# Fitting an antibody to ribosomal protein L7ae

The antibody covered a largely helical surface of the 50S ribosomal protein L7ae from Eubacteriales, where hydrophobic side chains lay among positively charged arginines and lysines. All structures and binding outcomes described here were computed, and none was measured experimentally.

Target sequence: MRVSNLLSNLGLCRRAGKLEAGFDSVKQAVVNRLALLILYTEDLSDKTKKEILFLAGKYQIEAVLVPLTMDQVAQMLRKKIGVFAVTDQGFVTMLKKSLANLSDDQPQSEQSN

Starting antibody variable domains: VH: QVELVQSGAEVKKPGESLKISCKGSGYDFGFYFLGWVRQAPGKGLEWMGEILAYFDKKEYSPSFQGQVTISADKSISTAYLQWSSLKASDTAMYYCAREQQGLSPLAYWGQGTLVTVSS VL: DIALTQPASVSGSPGQSITISCTGTSSDVEFLDELSWYQQHPGKAPKLMIYEASKRPSGVSNRFSGSKSGNTASLTISGLQAEDEADYYCSSYDSDRRRMVFGGGTKLTVL

Predicted starting complex, target first:
């Protein structure tokens, strides 16, 4: 499923130490100029979304809505988290490709290994 | 199918160098963590470290940091475990194992490489 | 630092149920969220039996079940069979330190 590919790639990014998760960690990564891409979930609270989008604008970092809920994220990352920062360009490229495949509306079969 | 095939058994003397290999097939090799697990004769499993080859990202257990080198060659889908100077205490079975889709569980295992270091 | 403690051995008779424990040293029980169990027969590579404390991979018998309570995970084998005689290891991933830890292993004997 297309959503499962995105979730798997988030999990990989976290294991590689290139994903900051949660508002405080994301803010720290942005302020320290480590963040290259911000991701936020559909169900992120309006208050937190406003704060993260303000930071993204201030530091000129792209922020992208991912079609996931915090419950779906928790299935992979084991914590209900709605905002992330990607700190590696290779993972930015990989995750953006995953997101682009979802917007193309083409079905994408994945085999679990 | 996912398959991990390791290099053959080795008999070495203390002080010699060694590089053993693990070739992965049936998946996109560089985009899954591949770990190394040691098992001394009659002992339990010990996690040594792992590599995510596409990003050249390595993690080592503190017990093995500086004792071994983990590396990979993505072009031939092969990971390596390397000693610059073997000790008798390095005698063990060494397994490579691959994660399950960005999760920590080691779902796929190589057959093991027996390394014997004796005078 | 997470260390995982298992009993050195357990035994049971065919048809019985047995339970193998895996206890962490951390008061933080998050390690149980990424806890796995492996079966290893003599001379063979380990096989993943349980992940995320209670989930079974495809192809693993439902006689194997995992659970957790407090800082302890448990592997239960029901309807014990001779081929279940093996070594069993728990393992957890420490996401803060990005490393895996194995328990010391438990030898299961089927009498």

Residues are numbered sequentially along each chain, without an antibody numbering scheme. Each variant was made from the best design so far and compared with it.

## Glutamine in place of heavy-chain Leu103

Leu103, in CDR-H3, rested against target Met76 and hydrogen-bonded through its backbone to target Arg15. Glutamine was predicted to be helpful and was kept. It preserved these contacts and added a hydrogen bond to the backbone of target Gln75, although light-chain Asp33 lost contact with target Arg78. An amide can bond where leucine's side chain cannot, which may explain the gain.

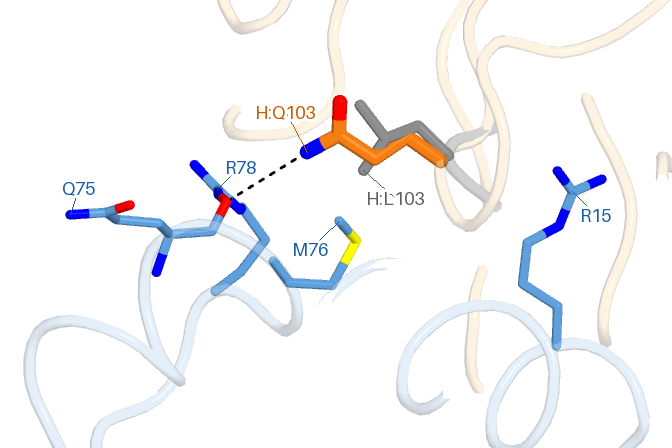
Glutamine (orange) in place of heavy-chain Leu103 (gray), with target Arg15, Gln75, Met76 and Arg78 (blue). Dashes in these pictures mark polar contacts in a single prediction; the text goes by what most predictions agree on, which may be fewer bonds.

## Lysine in place of light-chain Glu52

Glu52, in CDR-L2, formed a salt bridge with target Arg78. With lysine, predicted affinity decreased sharply, and glutamate stayed. The complex could not be modelled reliably, but the charge reversal probably turned attraction into repulsion.

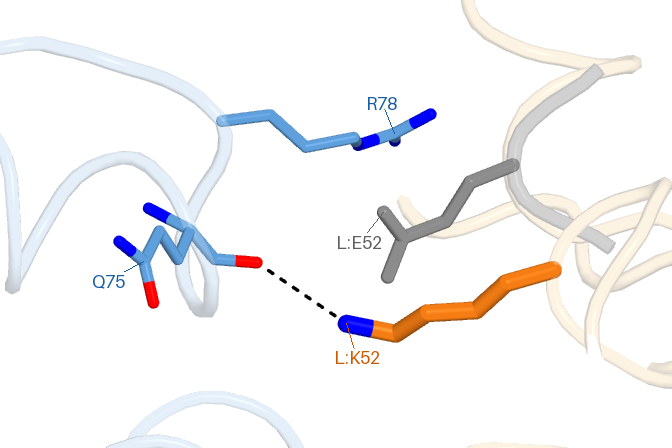
Lysine in place of light-chain Glu52, with target Gln75 and Arg78.

## Leucines in place of heavy-chain Phe33 and Lys57

Phe33, in CDR-H1, lay against target Leu12, Arg15 and Ala16, while Lys57, in CDR-H2, also touched Ala16. The pair of changes was predicted to be harmful and was dropped. Leu33 still reached target Leu12 and Arg15, and Leu57 met target Lys18. Uncovering Ala16 may have mattered, though neither change was tested alone.

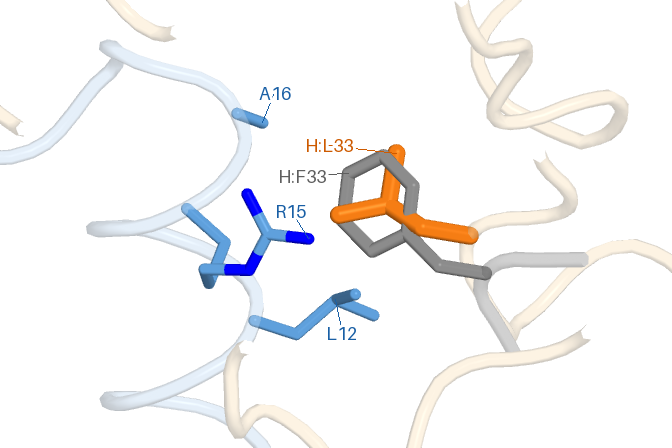
Leucine in place of heavy-chain Phe33, with target Leu12, Arg15 and Ala16.

## Aspartate in place of light-chain Glu30 and threonine in place of light-chain Tyr93

Glu30, in CDR-L1, made a salt bridge with target Lys79, and Tyr93, in CDR-L3, leaned on target Arg15. The predicted effect was negative, so neither change was kept. No dependable structure emerged, but the shorter side chains may have failed to reach their partners.

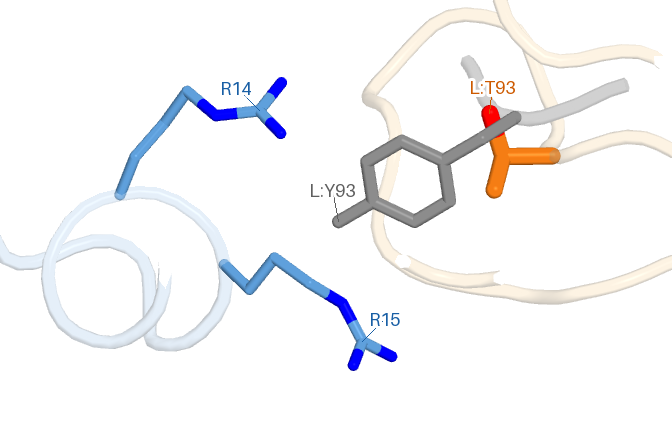
Threonine in place of light-chain Tyr93, with target Arg14 and Arg15.

## Tyrosine in place of heavy-chain Phe31

In the best design so far, Phe31 of CDR-H1 only grazed target Leu12. Tyrosine was predicted to be harmless but offered no advantage, and it was not adopted. Its ring met target Met94, while light-chain Glu30 lost its salt bridge to target Lys79, so the effects may have cancelled.

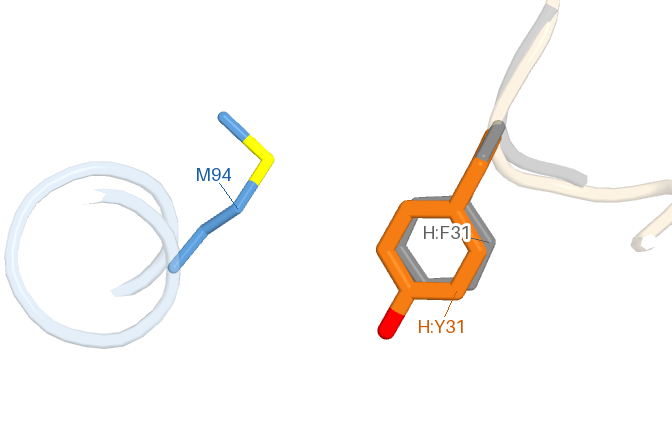
Tyrosine in place of heavy-chain Phe31, with target Met94.

## Leucine in place of heavy-chain Phe55 and tyrosine in place of heavy-chain Glu99

Phe55, in CDR-H2, covered target Gly90, Phe91 and Met94, and Glu99, in CDR-H3, formed a salt bridge with target Arg15. Predicted affinity increased, and both changes were carried forward.

Leu55 now touched target Lys18, and Tyr99 lay against Arg15. Heavy-chain Phe31 gained contact with target Phe91, and heavy-chain Tyr54 met and hydrogen-bonded to target Asp88. Light-chain Glu30 and Arg98 lost their respective contacts with target Lys79 and Gly17. Aromatic rings pair well with arginine's flat charged group, and the new packing apparently outweighed the lost salt bridges, but neither change could be credited alone.

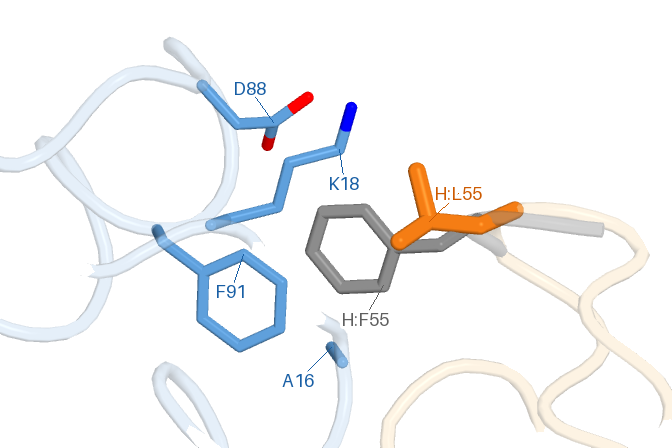
Leucine in place of heavy-chain Phe55, with the old binder laid onto the new pose beside target Ala16, Lys18, Asp88 and Phe91.

## Glycine in place of light-chain Glu30

Glu30 by now had no stable contact with the target. Glycine left predicted affinity essentially unchanged and was not kept. It also found no partner, although light-chain Arg98 gained a hydrogen bond to the backbone of target Arg15. Position 30 seemed to contribute little in this arrangement.

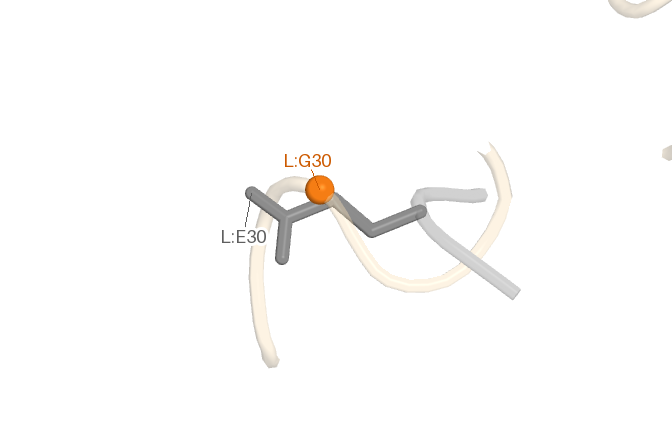
Glycine in place of light-chain Glu30, with no target residue near enough to be drawn.

## Asparagine in place of heavy-chain Tyr54

Tyr54, in CDR-H2, lay across target Asp88, Gly90 and Phe91, hydrogen-bonding to Asp88 and the Gly90 backbone. Asparagine brought a large predicted loss and was discarded. The antibody's placement was uncertain, but a short amide probably could not supply the ring's surface or the hydroxyl's reach.

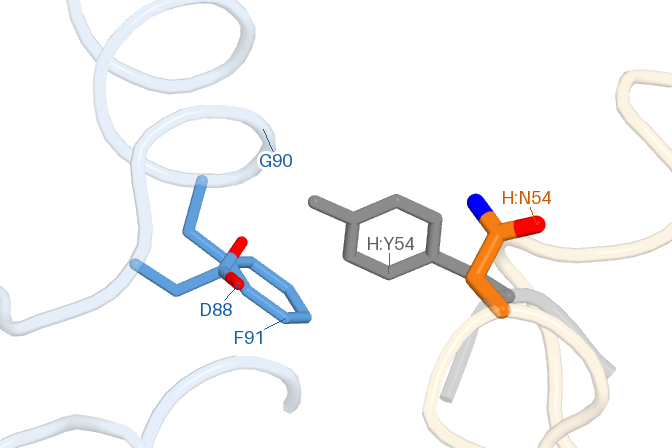
Asparagine in place of heavy-chain Tyr54, laid onto the earlier design's pose beside target Asp88, Gly90 and Phe91.

## Leucine in place of heavy-chain Phe33 and methionine in place of heavy-chain Leu55

Phe33 still covered target Leu12, Arg15 and Ala16, and Leu55 touched target Lys18. This variant was expected to reduce affinity and was set aside. Met55 kept the Lys18 contact and heavy-chain Gln101 reached target Ser8, but Leu33 again missed Ala16. The repetition suggested, without proving, that leucine was too small at position 33.

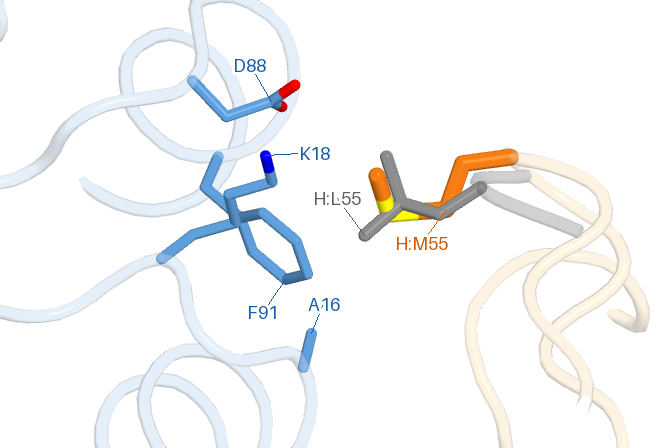
Methionine in place of heavy-chain Leu55, with target Ala16, Lys18, Asp88 and Phe91.

## Asparagine in place of heavy-chain Gly102

Gly102, in CDR-H3, brushed target Ser8, Gly11, Leu12 and Met76. The predicted effect of asparagine was neutral, and glycine stayed. The antibody shifted, with Asn102 settling against Gly11 and Leu12 and its backbone hydrogen-bonding to target Arg15. The cost of accommodating a side chain may have offset these contacts.

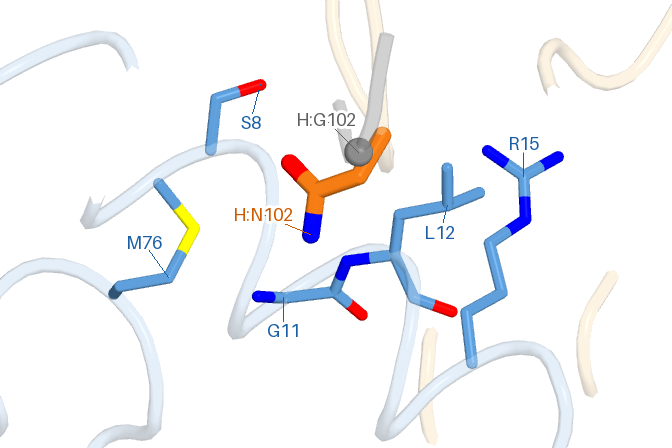
Asparagine in place of heavy-chain Gly102, with target Ser8, Gly11, Leu12, Arg15 and Met76.

## Glutamine in place of heavy-chain Phe33

Here the ring spanning target Leu12, Arg15 and Ala16 gave way to a flexible amide. Predicted affinity decreased, and the change was dropped. In a shifted complex, Gln33 touched Leu12 and hydrogen-bonded to Arg15, while heavy-chain Gln101 met target Ser8. Like leucine, glutamine missed Ala16, and its hydrogen bond apparently did not repay the lost packing.

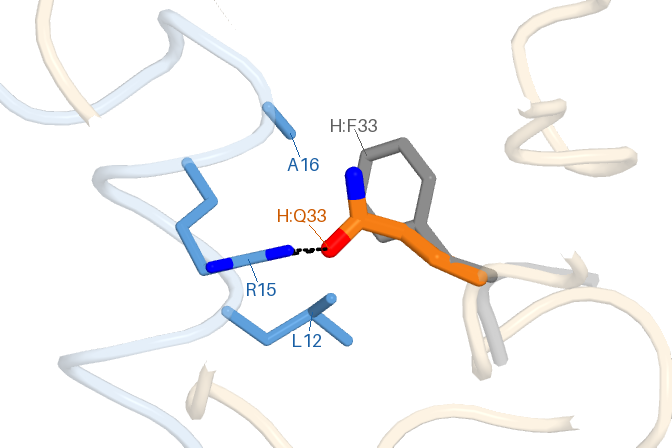
Glutamine in place of heavy-chain Phe33, with target Leu12, Arg15 and Ala16.

## Phenylalanine in place of heavy-chain Tyr54

This change removed only the hydroxyl from the tyrosine that bonded to target Asp88 and Gly90 and touched Phe91. It was predicted to be harmful, so tyrosine remained. Phe54 touched only Gly90, and heavy-chain Phe31 lost target Phe91. Heavy-chain Leu52, Leu55 and Gln101 gained contacts with target Leu12, Phe91 and Ser8, respectively, without making up the difference. The hydroxyl's bonds probably held the ring in position.

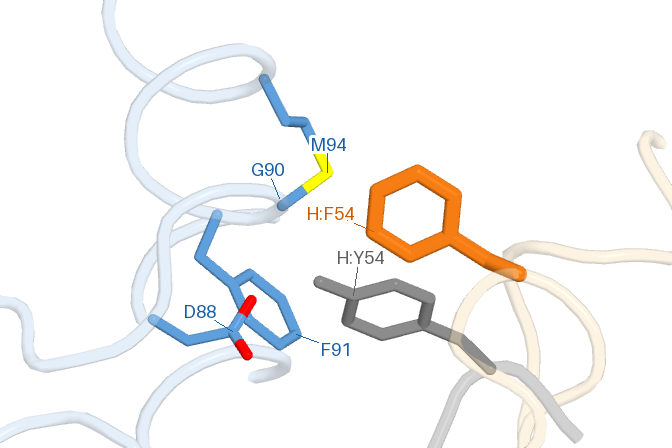
Phenylalanine in place of heavy-chain Tyr54, with target Asp88, Gly90, Phe91 and Met94.

## Tryptophan in place of heavy-chain Phe33

A larger aromatic group replaced the ring that lay on target Leu12, Arg15 and Ala16. The predicted effect was strongly negative, and phenylalanine stayed. No trustworthy model of the complex was available to show why, but tryptophan may have been too bulky for the space against the helix.

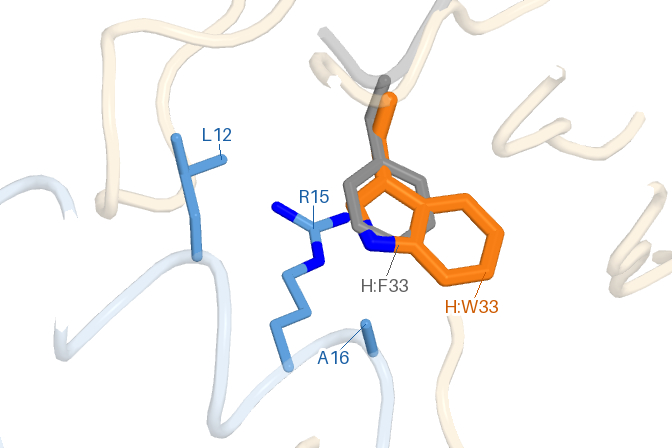
Tryptophan in place of heavy-chain Phe33, with target Leu12, Arg15 and Ala16.

## Asparagine in place of light-chain Arg98

Arg98, in CDR-L3, made only glancing contact with target Arg15. Asparagine was expected to enhance affinity and was kept. It formed no persistent contact, so direct interactions did not explain the gain. Removing a positive charge near a basic surface may have eased repulsion.

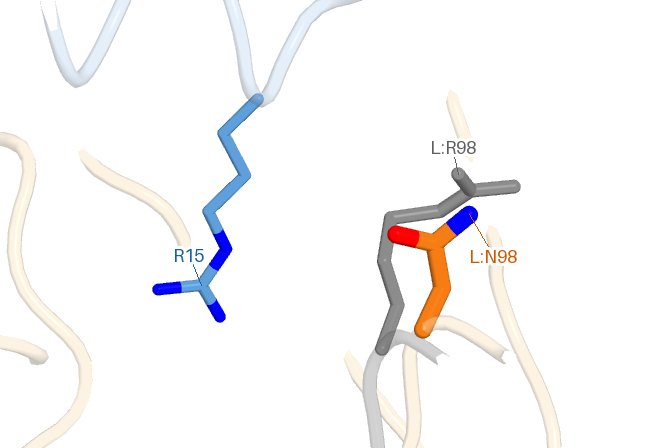
Asparagine in place of light-chain Arg98, with target Arg15.

## Glutamate in place of heavy-chain Leu55

Leu55 rested against target Lys18. Glutamate produced a large predicted loss and was rejected. It formed a salt bridge with Lys18 but also came close to the negative charge of target Asp88. The antibody moved, bringing heavy-chain Phe31 onto target Leu12 and parting light-chain Asp33 from target Arg78. Repulsion from Asp88 probably outweighed the new attraction.

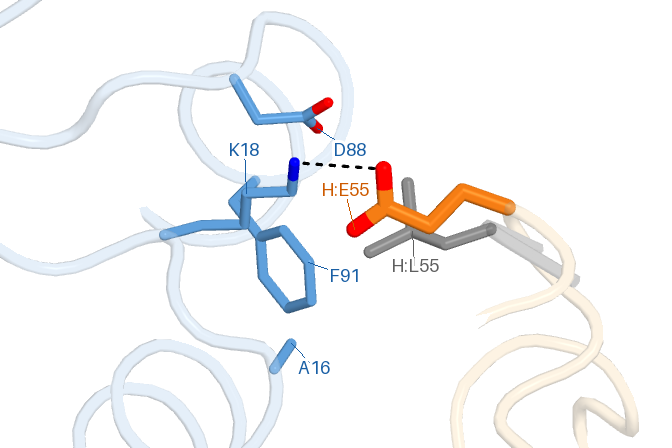
Glutamate in place of heavy-chain Leu55, with target Ala16, Lys18, Asp88 and Phe91.

## Lysine in place of heavy-chain Gln101

Gln101, in CDR-H3, touched target Ser8 and hydrogen-bonded to target Asn9. Lysine gave a predicted gain and was retained. It maintained the bond to Asn9 and lay against target Leu12, which heavy-chain Phe31 now also reached. Its long hydrocarbon stem and charged tip likely suited these adjacent hydrophobic and polar residues.

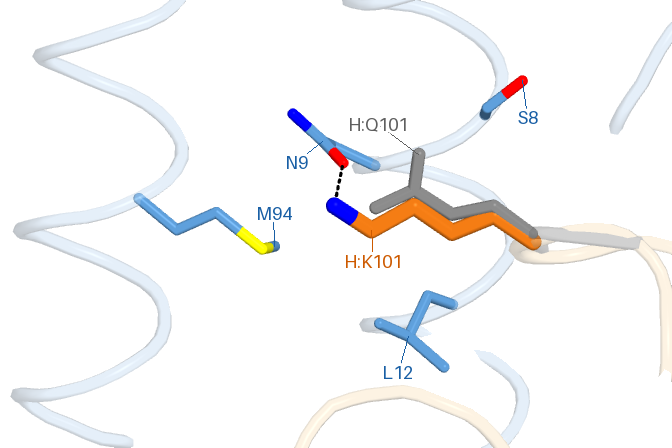
Lysine in place of heavy-chain Gln101, with target Ser8, Asn9, Leu12 and Met94.

## The combined changes

The best design overall carried heavy-chain Leu55, Tyr99, Lys101 and Gln103, together with light-chain Asn98. Its predicted binding was far better than that of the starting antibody, and its interface was modelled with confidence.

Final sequences: VH: QVELVQSGAEVKKPGESLKISCKGSGYDFGFYFLGWVRQAPGKGLEWMGEILAYLDKKEYSPSFQGQVTISADKSISTAYLQWSSLKASDTAMYYCARYQKGQSPLAYWGQGTLVTVSS VL: DIALTQPASVSGSPGQSITISCTGTSSDVEFLDELSWYQQHPGKAPKLMIYEASKRPSGVSNRFSGSKSGNTASLTISGLQAEDEADYYCSSYDSDRNRMVFGGGTKLTVL

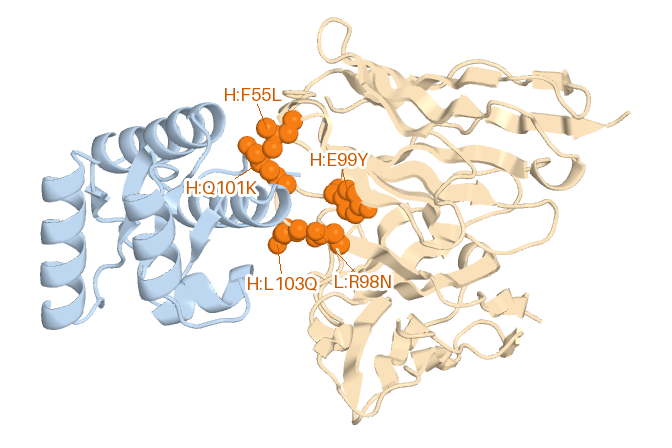
The whole final complex, with the target pale blue, the antibody pale orange and the side chains that differ from the start as orange spheres.

## What this target wanted from a binder

The predictions favored surrounding target Arg15 with the acid of heavy-chain Glu50 and the rings of heavy-chain Phe33, heavy-chain Tyr99 and light-chain Tyr93. Heavy-chain position 33 did best with phenylalanine, which spanned target Leu12 and Ala16. Heavy-chain position 54 called for both a ring and a hydroxyl beside target Asp88 and Gly90, while heavy-chain Phe31 covered the neighboring hydrophobic patch.

They also favored long side chains with polar tips at heavy-chain positions 101 and 103, uncharged residues at heavy-chain 55 and light-chain 98, and acids facing target Arg78, supplied by light-chain Glu34 and Glu52. The choices predicted to be worth avoiding were a positive charge at light-chain 52, an acid at heavy-chain 55, loss of the tyrosine at heavy-chain 54, and a smaller, polar or bulkier replacement for heavy-chain Phe33.